# Designing a minibinder against a DjlA N-terminal domain protein

The target is a bacterial co-chaperone DjlA N-terminal domain-containing protein.

Target sequence: MDNQNTTNEFKIRILILLAIADKDFHKDEDKMIKSLLKKRNVDMQNYETIKNEIFNSEDNFDNLCRDSLKKINNEDDQQDLLKILFLLSMADLILHEDELRFIELCAVEWGIYGNNLKEMINN

Starting binder: MRRTVEELIREAQRAGDPFSGMIYFVLAPPRAESEEEFDRWVREGREWFRENGSERDRDDFEIVVEVLRAKLLERLRRR

The two are predicted to dock like this:
Amino acid sequence: MDNQNTTNEFKIRILILLAIADKDFHKDEDKMIKSLLKKRNVDMQNYETIKNEIFNSEDNFDNLCRDSLKKINNEDDQQDLLKILFLLSMADLILHEDELRFIELCAVEWGIYGNNLKEMINN
Amino acid sequence: MRRTVEELIREAQRAGDPFSGMIYFVLAPPRAESEEEFDRWVREGREWFRENGSERDRDDFEIVVEVLRAKLLERLRRR
């Protein structure tokens, strides 16, 4: 077994965490997550299990996010995932404050676009 | 606070980074108020990604366009 499968499972976790940041998980976001990850050859076998684990977790949301983000340490994966996070935030046609906060957390954790993203949130 | 589409495009151009450009450019289309406005955005986005994006960026853009077009059409028809 390899680190790519483990990394891919944390990609799934991070995208689901964004989708529930505003407390609603819509079928359009579910479909979009699946489409984007399948295009990247991510094995979706555990997708529903991971989704249920997150929905049932008693852990603090910020802790779940930080723990998952630390598992993505490849710079190309971090940049690609940040792009996917932005694409998903558009799925409801309104960029919600909680989604922007989550994206800022990702960008700051990975050191990517922190200043530009911070300006977008505050403006 | 919302920025205008033109402001977002100028910021992406000023940044000079394809990733930032992709993010700013893609944020504009959800605010389209007509199919014509949306179709114009799609054409501009395709041209931009042809010149500045990877194959993956172009594929992702088409996935986003498909979802957003369906949502836009549903919203417009409810009115």

All structures and binding outcomes here are computed predictions, and none has been measured.

## Helix 2 near target K83

What does S20N + M22K do to the starting binder, our first parent? In helix 2, S20 grazes target Y113 and N116, while M22 rests against target K83.

Result: The mutant scores below the parent and has no reliable pose. A lysine beside target K83 may be repelled, though S20N could also contribute.

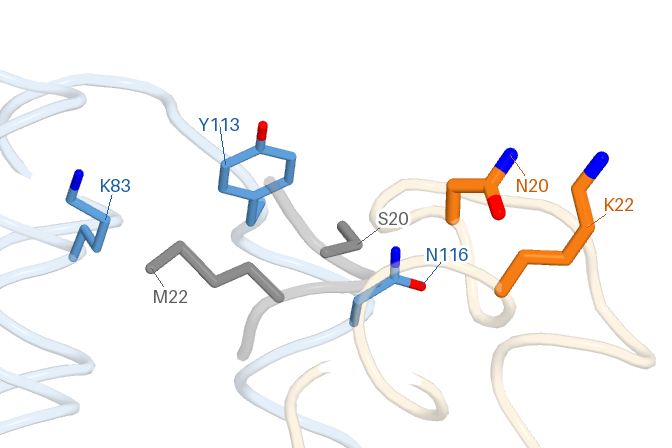
S20N + M22K laid onto the parent's pose near target K83, Y113 and N116, with old side chains gray, new ones orange and target residues blue. These views use one predicted model apiece and draw its polar contacts as dashes; the description keeps to bonds found in a majority of the models.

How does F19R + I23V + D59N fare? F19 lies against target L82, K83 and Y113, and I23 against target F86. D59, in helix 4, forms a salt bridge with target K39.

Result: It scores below the parent, again without a trustworthy pose. Losing an aromatic ring, shortening a hydrophobic side chain and removing a charge could each cost something.

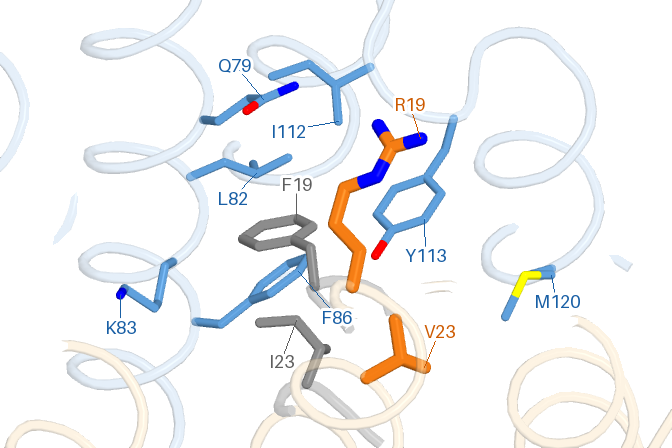
F19R and I23V near target L82, K83, F86 and Y113.

## Around target D28 and the loop at L93

What happens with R2I + L27I + K71S? R2, in the binder's N-terminal loop, brushes target N123, and L27 in helix 2 meets target M90 and L95. K71, in helix 4, pairs with target D28, touches L93 and hydrogen-bonds to the A91 backbone.

Result: The two designs score about level, so the parent stays. I2 has no lasting contact, I27 meets target F86 and M90, and S71 hydrogen-bonds to D28 and touches L93. New contacts from binder V67 and R75 may offset the lost salt bridge.

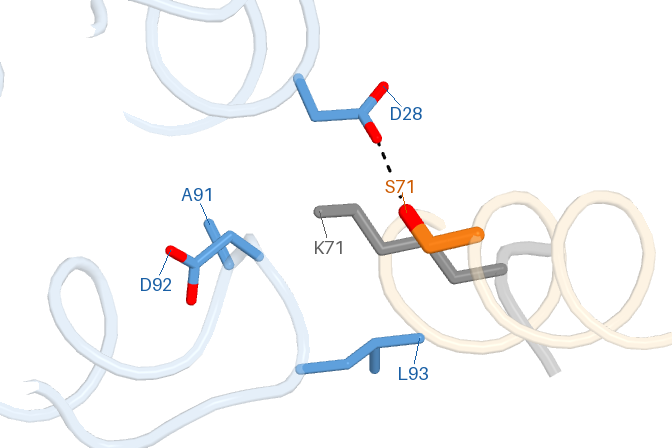
K71S beside target D28, A91, D92 and L93.

Does position 71 need a polar side chain? Y24K + K71V replaces that same lysine, along with Y24, a helix 2 residue with no persistent target contact.

Result: The mutant roughly ties the parent, which is kept. The pose shifts, K24 stays clear of the target, and V71 lies against target D28 and L93. The salt bridge seems dispensable here.

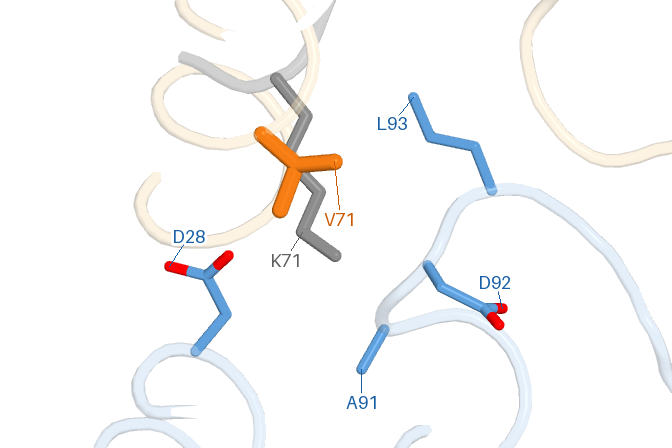
K71V beside target D28, A91, D92 and L93.

What about I23L + P30R + K71R? I23 contacts target F86, P30 in helix 2 contacts target L93, and K71 pairs with target D28.

Result: This mutant scores far above the parent and replaces it. L23 reaches target M120 as well as F86, and R71 keeps the salt bridge. R30 lies along target M90 and L93 and hydrogen-bonds to the backbone of M90, D92 and L93. Arginine can donate to several carbonyls where proline offers nothing, a plausible source of the gain, although the edits are not separated.

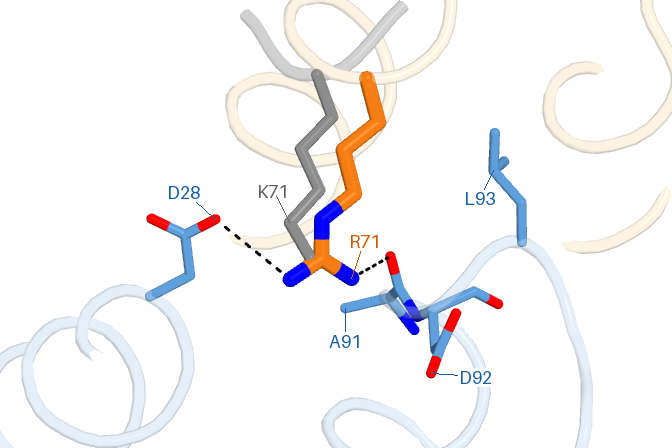
K71R beside target D28, A91, D92 and L93.

How does R56L + R71K compare? R56, in helix 4, pairs with target D80 but sits near the like-charged R40. R71 bonds to target D28 and the A91 backbone.

Result: The score hardly moves, and neither edit is kept. L56 rests against target R40, and K71 against A91 and L93. Relief from repulsion may balance the lost bonds, and R71 seems unlikely to explain the previous gain alone.

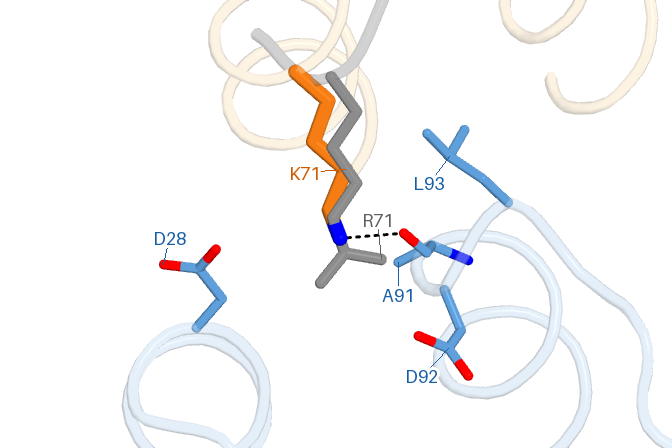
R71K beside target D28, A91, D92 and L93.

Can lysine stand in for arginine in E11L + R30K? E11, in helix 1, skims target N116, while R30 bonds to the backbone of target M90, D92 and L93.

Result: The mutant scores below the parent. L11 gains contact with target I121 and N123, but K30 hydrogen-bonds only to M90. Lysine's single amino group probably cannot span the loop as arginine does, though E11L may share the blame.

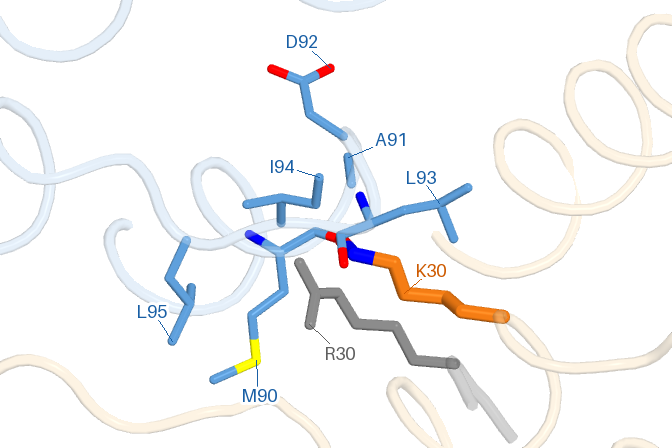
R30K beside target M90, D92 and L93.

## The middle of helix 4 and the target's C-terminus

What follows from E11R + R31Y + I63R? E11 is at the edge of target N116, and R31 in helix 2 bonds to the target N123 backbone. I63, in helix 4, nestles against target S35 and L36.

Result: It scores far below the parent, and no dependable pose emerges. R63 may bring a long, charged side chain too close to target L36 and K39, while Y31 may forfeit the bond to the target's tail.

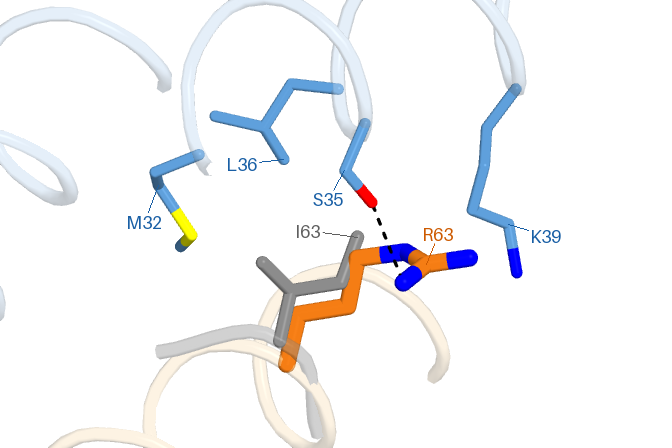
I63R near target M32, S35, L36 and K39.

And V64A + L68N? Both sit in helix 4, V64 against target M32 and L87, and L68 against target A91.

Result: The score drops far below the parent's, and the complex cannot be placed with confidence. One smaller and one polar side chain probably leave this hydrophobic patch poorly covered.

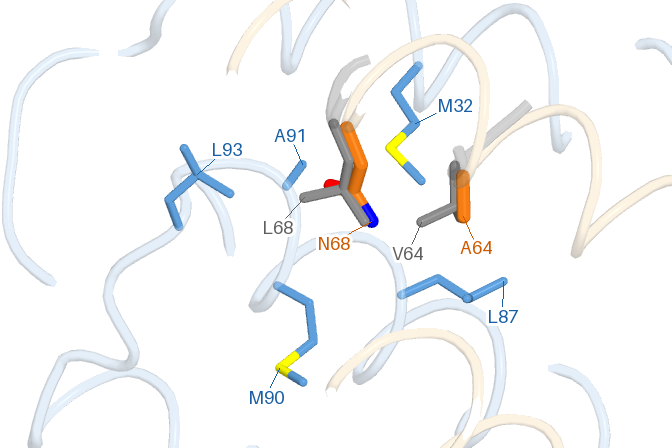
V64A + L68N near target M32, L87, A91 and L93.

What does R3Y do alone? R3, in the N-terminal loop, forms a salt bridge with target E119.

Result: It scores on a par with the parent and is not kept. Y3 spreads across target E119, M120, I121 and N123, apparently an even trade for the charge pair.

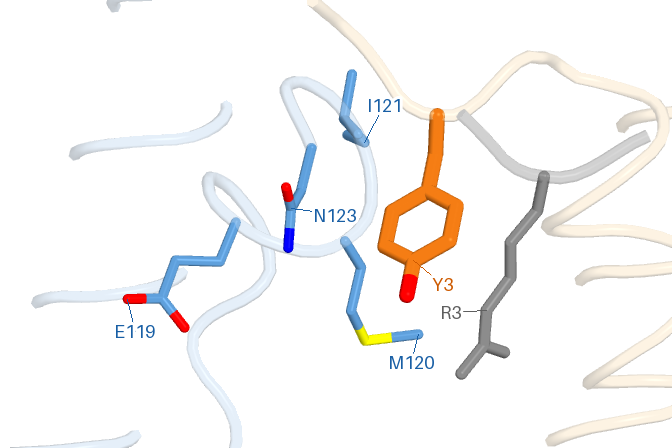
R3Y beside target E119, M120, I121 and N123, with the parent laid onto the mutant's pose.

Where does L8I + E11R + D59E land? In helix 1, L8 has no regular target contact and E11 grazes target N116. D59 pairs with target K39.

Result: It lands below the parent. I8 and R11 only brush target M120 and E119, respectively. E59 touches target K39 without a salt bridge, and binder R3 loses its bridge to E119. Those lost pairs may account for the decline.

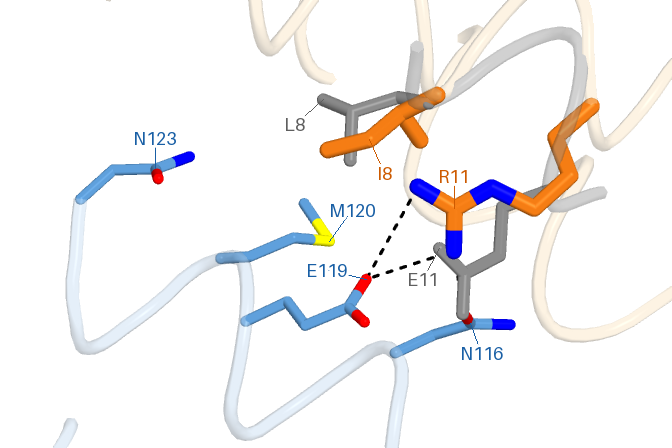
L8I and E11R near target N116, E119, M120 and N123.

What comes of L68N + L72Y + R75F? Along helix 4, L68 contacts target A91, L72 skims target L93, and R75 leans on L93.

Result: The parent scores above this mutant. N68 only grazes target M90 and A91, Y72 adds nothing at L93, and F75 loses contact. Binder R30 also loses its bonds to target M90 and D92, suggesting that helix 4 helps position it.

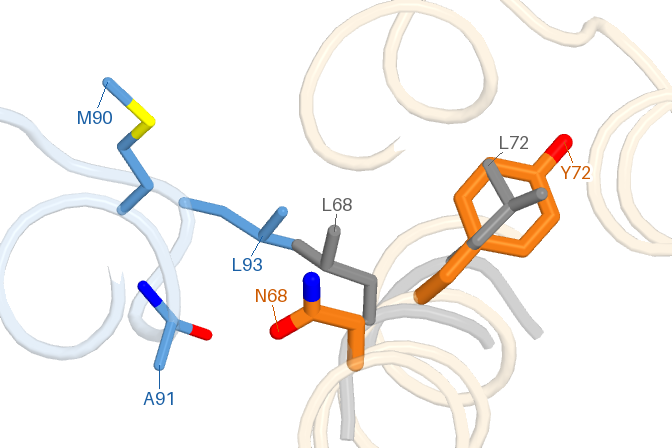
L68N and L72Y near target M90, A91 and L93.

## Helix 2 and its neighbours

Does G21A matter? G21 lies in helix 2 and has no sustained contact with the target.

Result: The mutant scores above the parent and takes its place. A21 has no sustained contact either, so the interface does not explain the gain. Alanine favors helices more than glycine does and may steady this one.

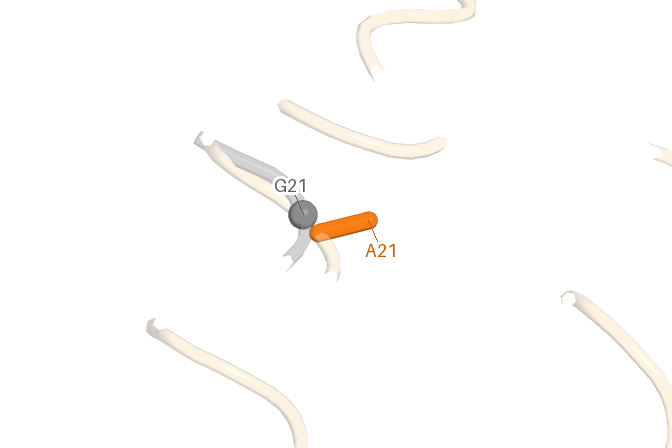
G21A, with no target residue close enough to be drawn.

What is the effect of R3Y + L23I + L68A? R3 pairs with target E119, L23 rests on target F86, and L68 on target A91.

Result: It scores below the parent. Y3 touches target N123 and I23 meets F86 and M120, but A68 loses contact. Binder R30 again loses its bonds to target M90 and D92, as in the mutant with N68, Y72 and F75, making L68A the leading suspect.

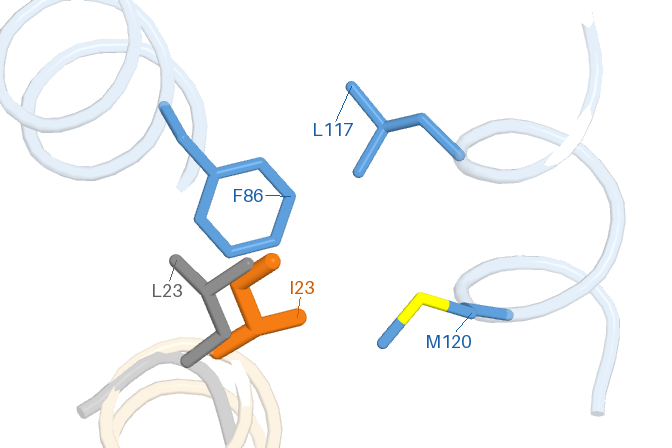
L23I beside target F86, L117 and M120.

How about D57E + V67A + L68N, all in helix 4? D57 forms a salt bridge with target K83, V67 contacts target M32, and L68 contacts target A91.

Result: This mutant falls far below the parent and yields no credible pose. Reduced hydrophobic cover is a likely cause, and the longer E57 may also pair less well with target K83.

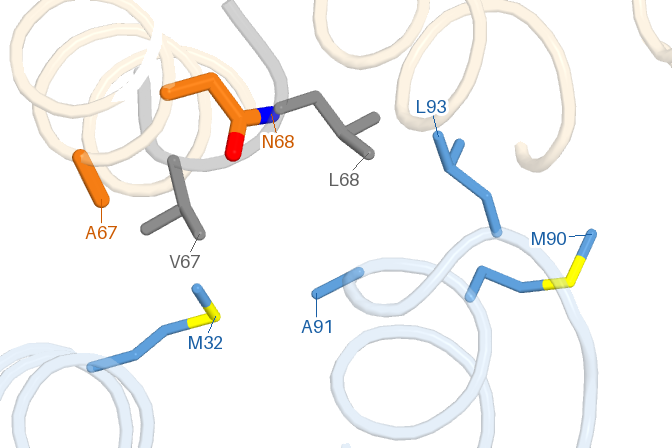
V67A and L68N near target M32, M90, A91 and L93.

What does R3Y + L27Q bring? R3 pairs with target E119, and L27 lies against target M90.

Result: Scoring far above the parent, it becomes the new one. Q27 lies against target F86 and M90 while its amide bonds to the backbone of M120 and N122. The backbones of binder M1 and Y3 also bond to target N122, though binder R30 gives up its bonds to M90 and D92. Since R3Y alone was neutral on an earlier parent, Q27 probably drives the gain by securing the target's tail, perhaps with help from Y3.

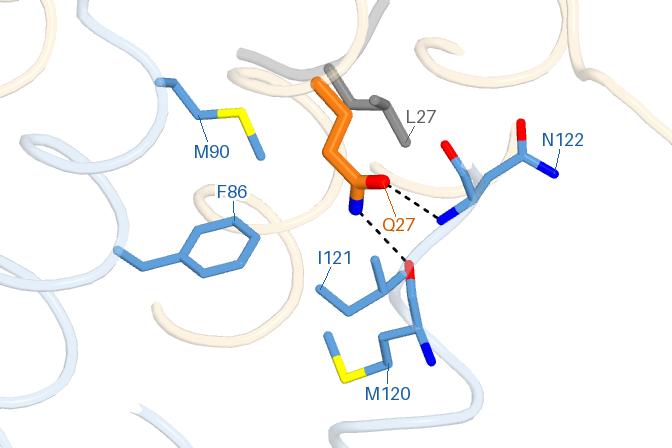
L27Q beside target F86, M90, M120, I121 and N122.

What happens with M1H + Y3P + R56L? M1 and Y3 bond to target N122 through their backbones, and R56 pairs with target D80 beside R40.

Result: The mutant scores far below the parent. H1 and P3 lose contact, binder Q27 loses its bond to target N122, and L56 lies against target K39 and R40. R56L appeared earlier in a neutral mutant, so the N-terminal edits are likelier causes, especially proline, which stiffens the backbone and lacks an amide hydrogen.

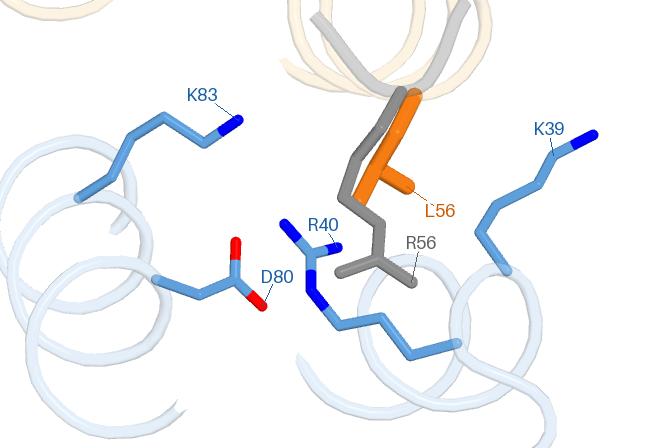
R56L near target K39, R40, D80 and K83.

## What this target wants

The best design carries R3Y + G21A + I23L + L27Q + P30R + K71R and scores far above the start, with a confidently predicted interface.

Final binder: MRYTVEELIREAQRAGDPFSAMLYFVQAPRRAESEEEFDRWVREGREWFRENGSERDRDDFEIVVEVLRARLLERLRRR

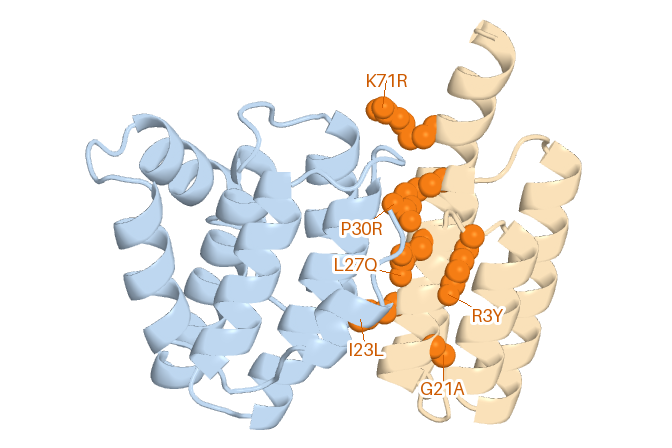
The final complex, with the target pale blue, the binder pale orange and side chains that differ from the start shown as orange spheres.

The predictions favor a hydrophobic centre. Binder F19, M22, L23 and V26 cover target L82, K83, F86, L87 and M90, while binder I63, V64, V67 and L68 cover target M32, L36, L87, A91 and L93. Alanine suits binder position 21, probably by supporting the helix.

At the edges, they favor hydrogen bonds and charge pairs. Binder Q27, R30, R31 and the N-terminal backbone hold the target's tail from M120 to N123. Binder D57 and D60 pair with target K83, and D60 also with R40. Binder position 71, beside target D28, tolerates several kinds of side chain.

The predictions argue against positive charges at binder positions 19, 22 and 63, smaller or polar side chains at 64, 67 and 68, lysine at 30 and proline at 3. Each of these comes from mutants with several edits, so its individual cost remains an inference.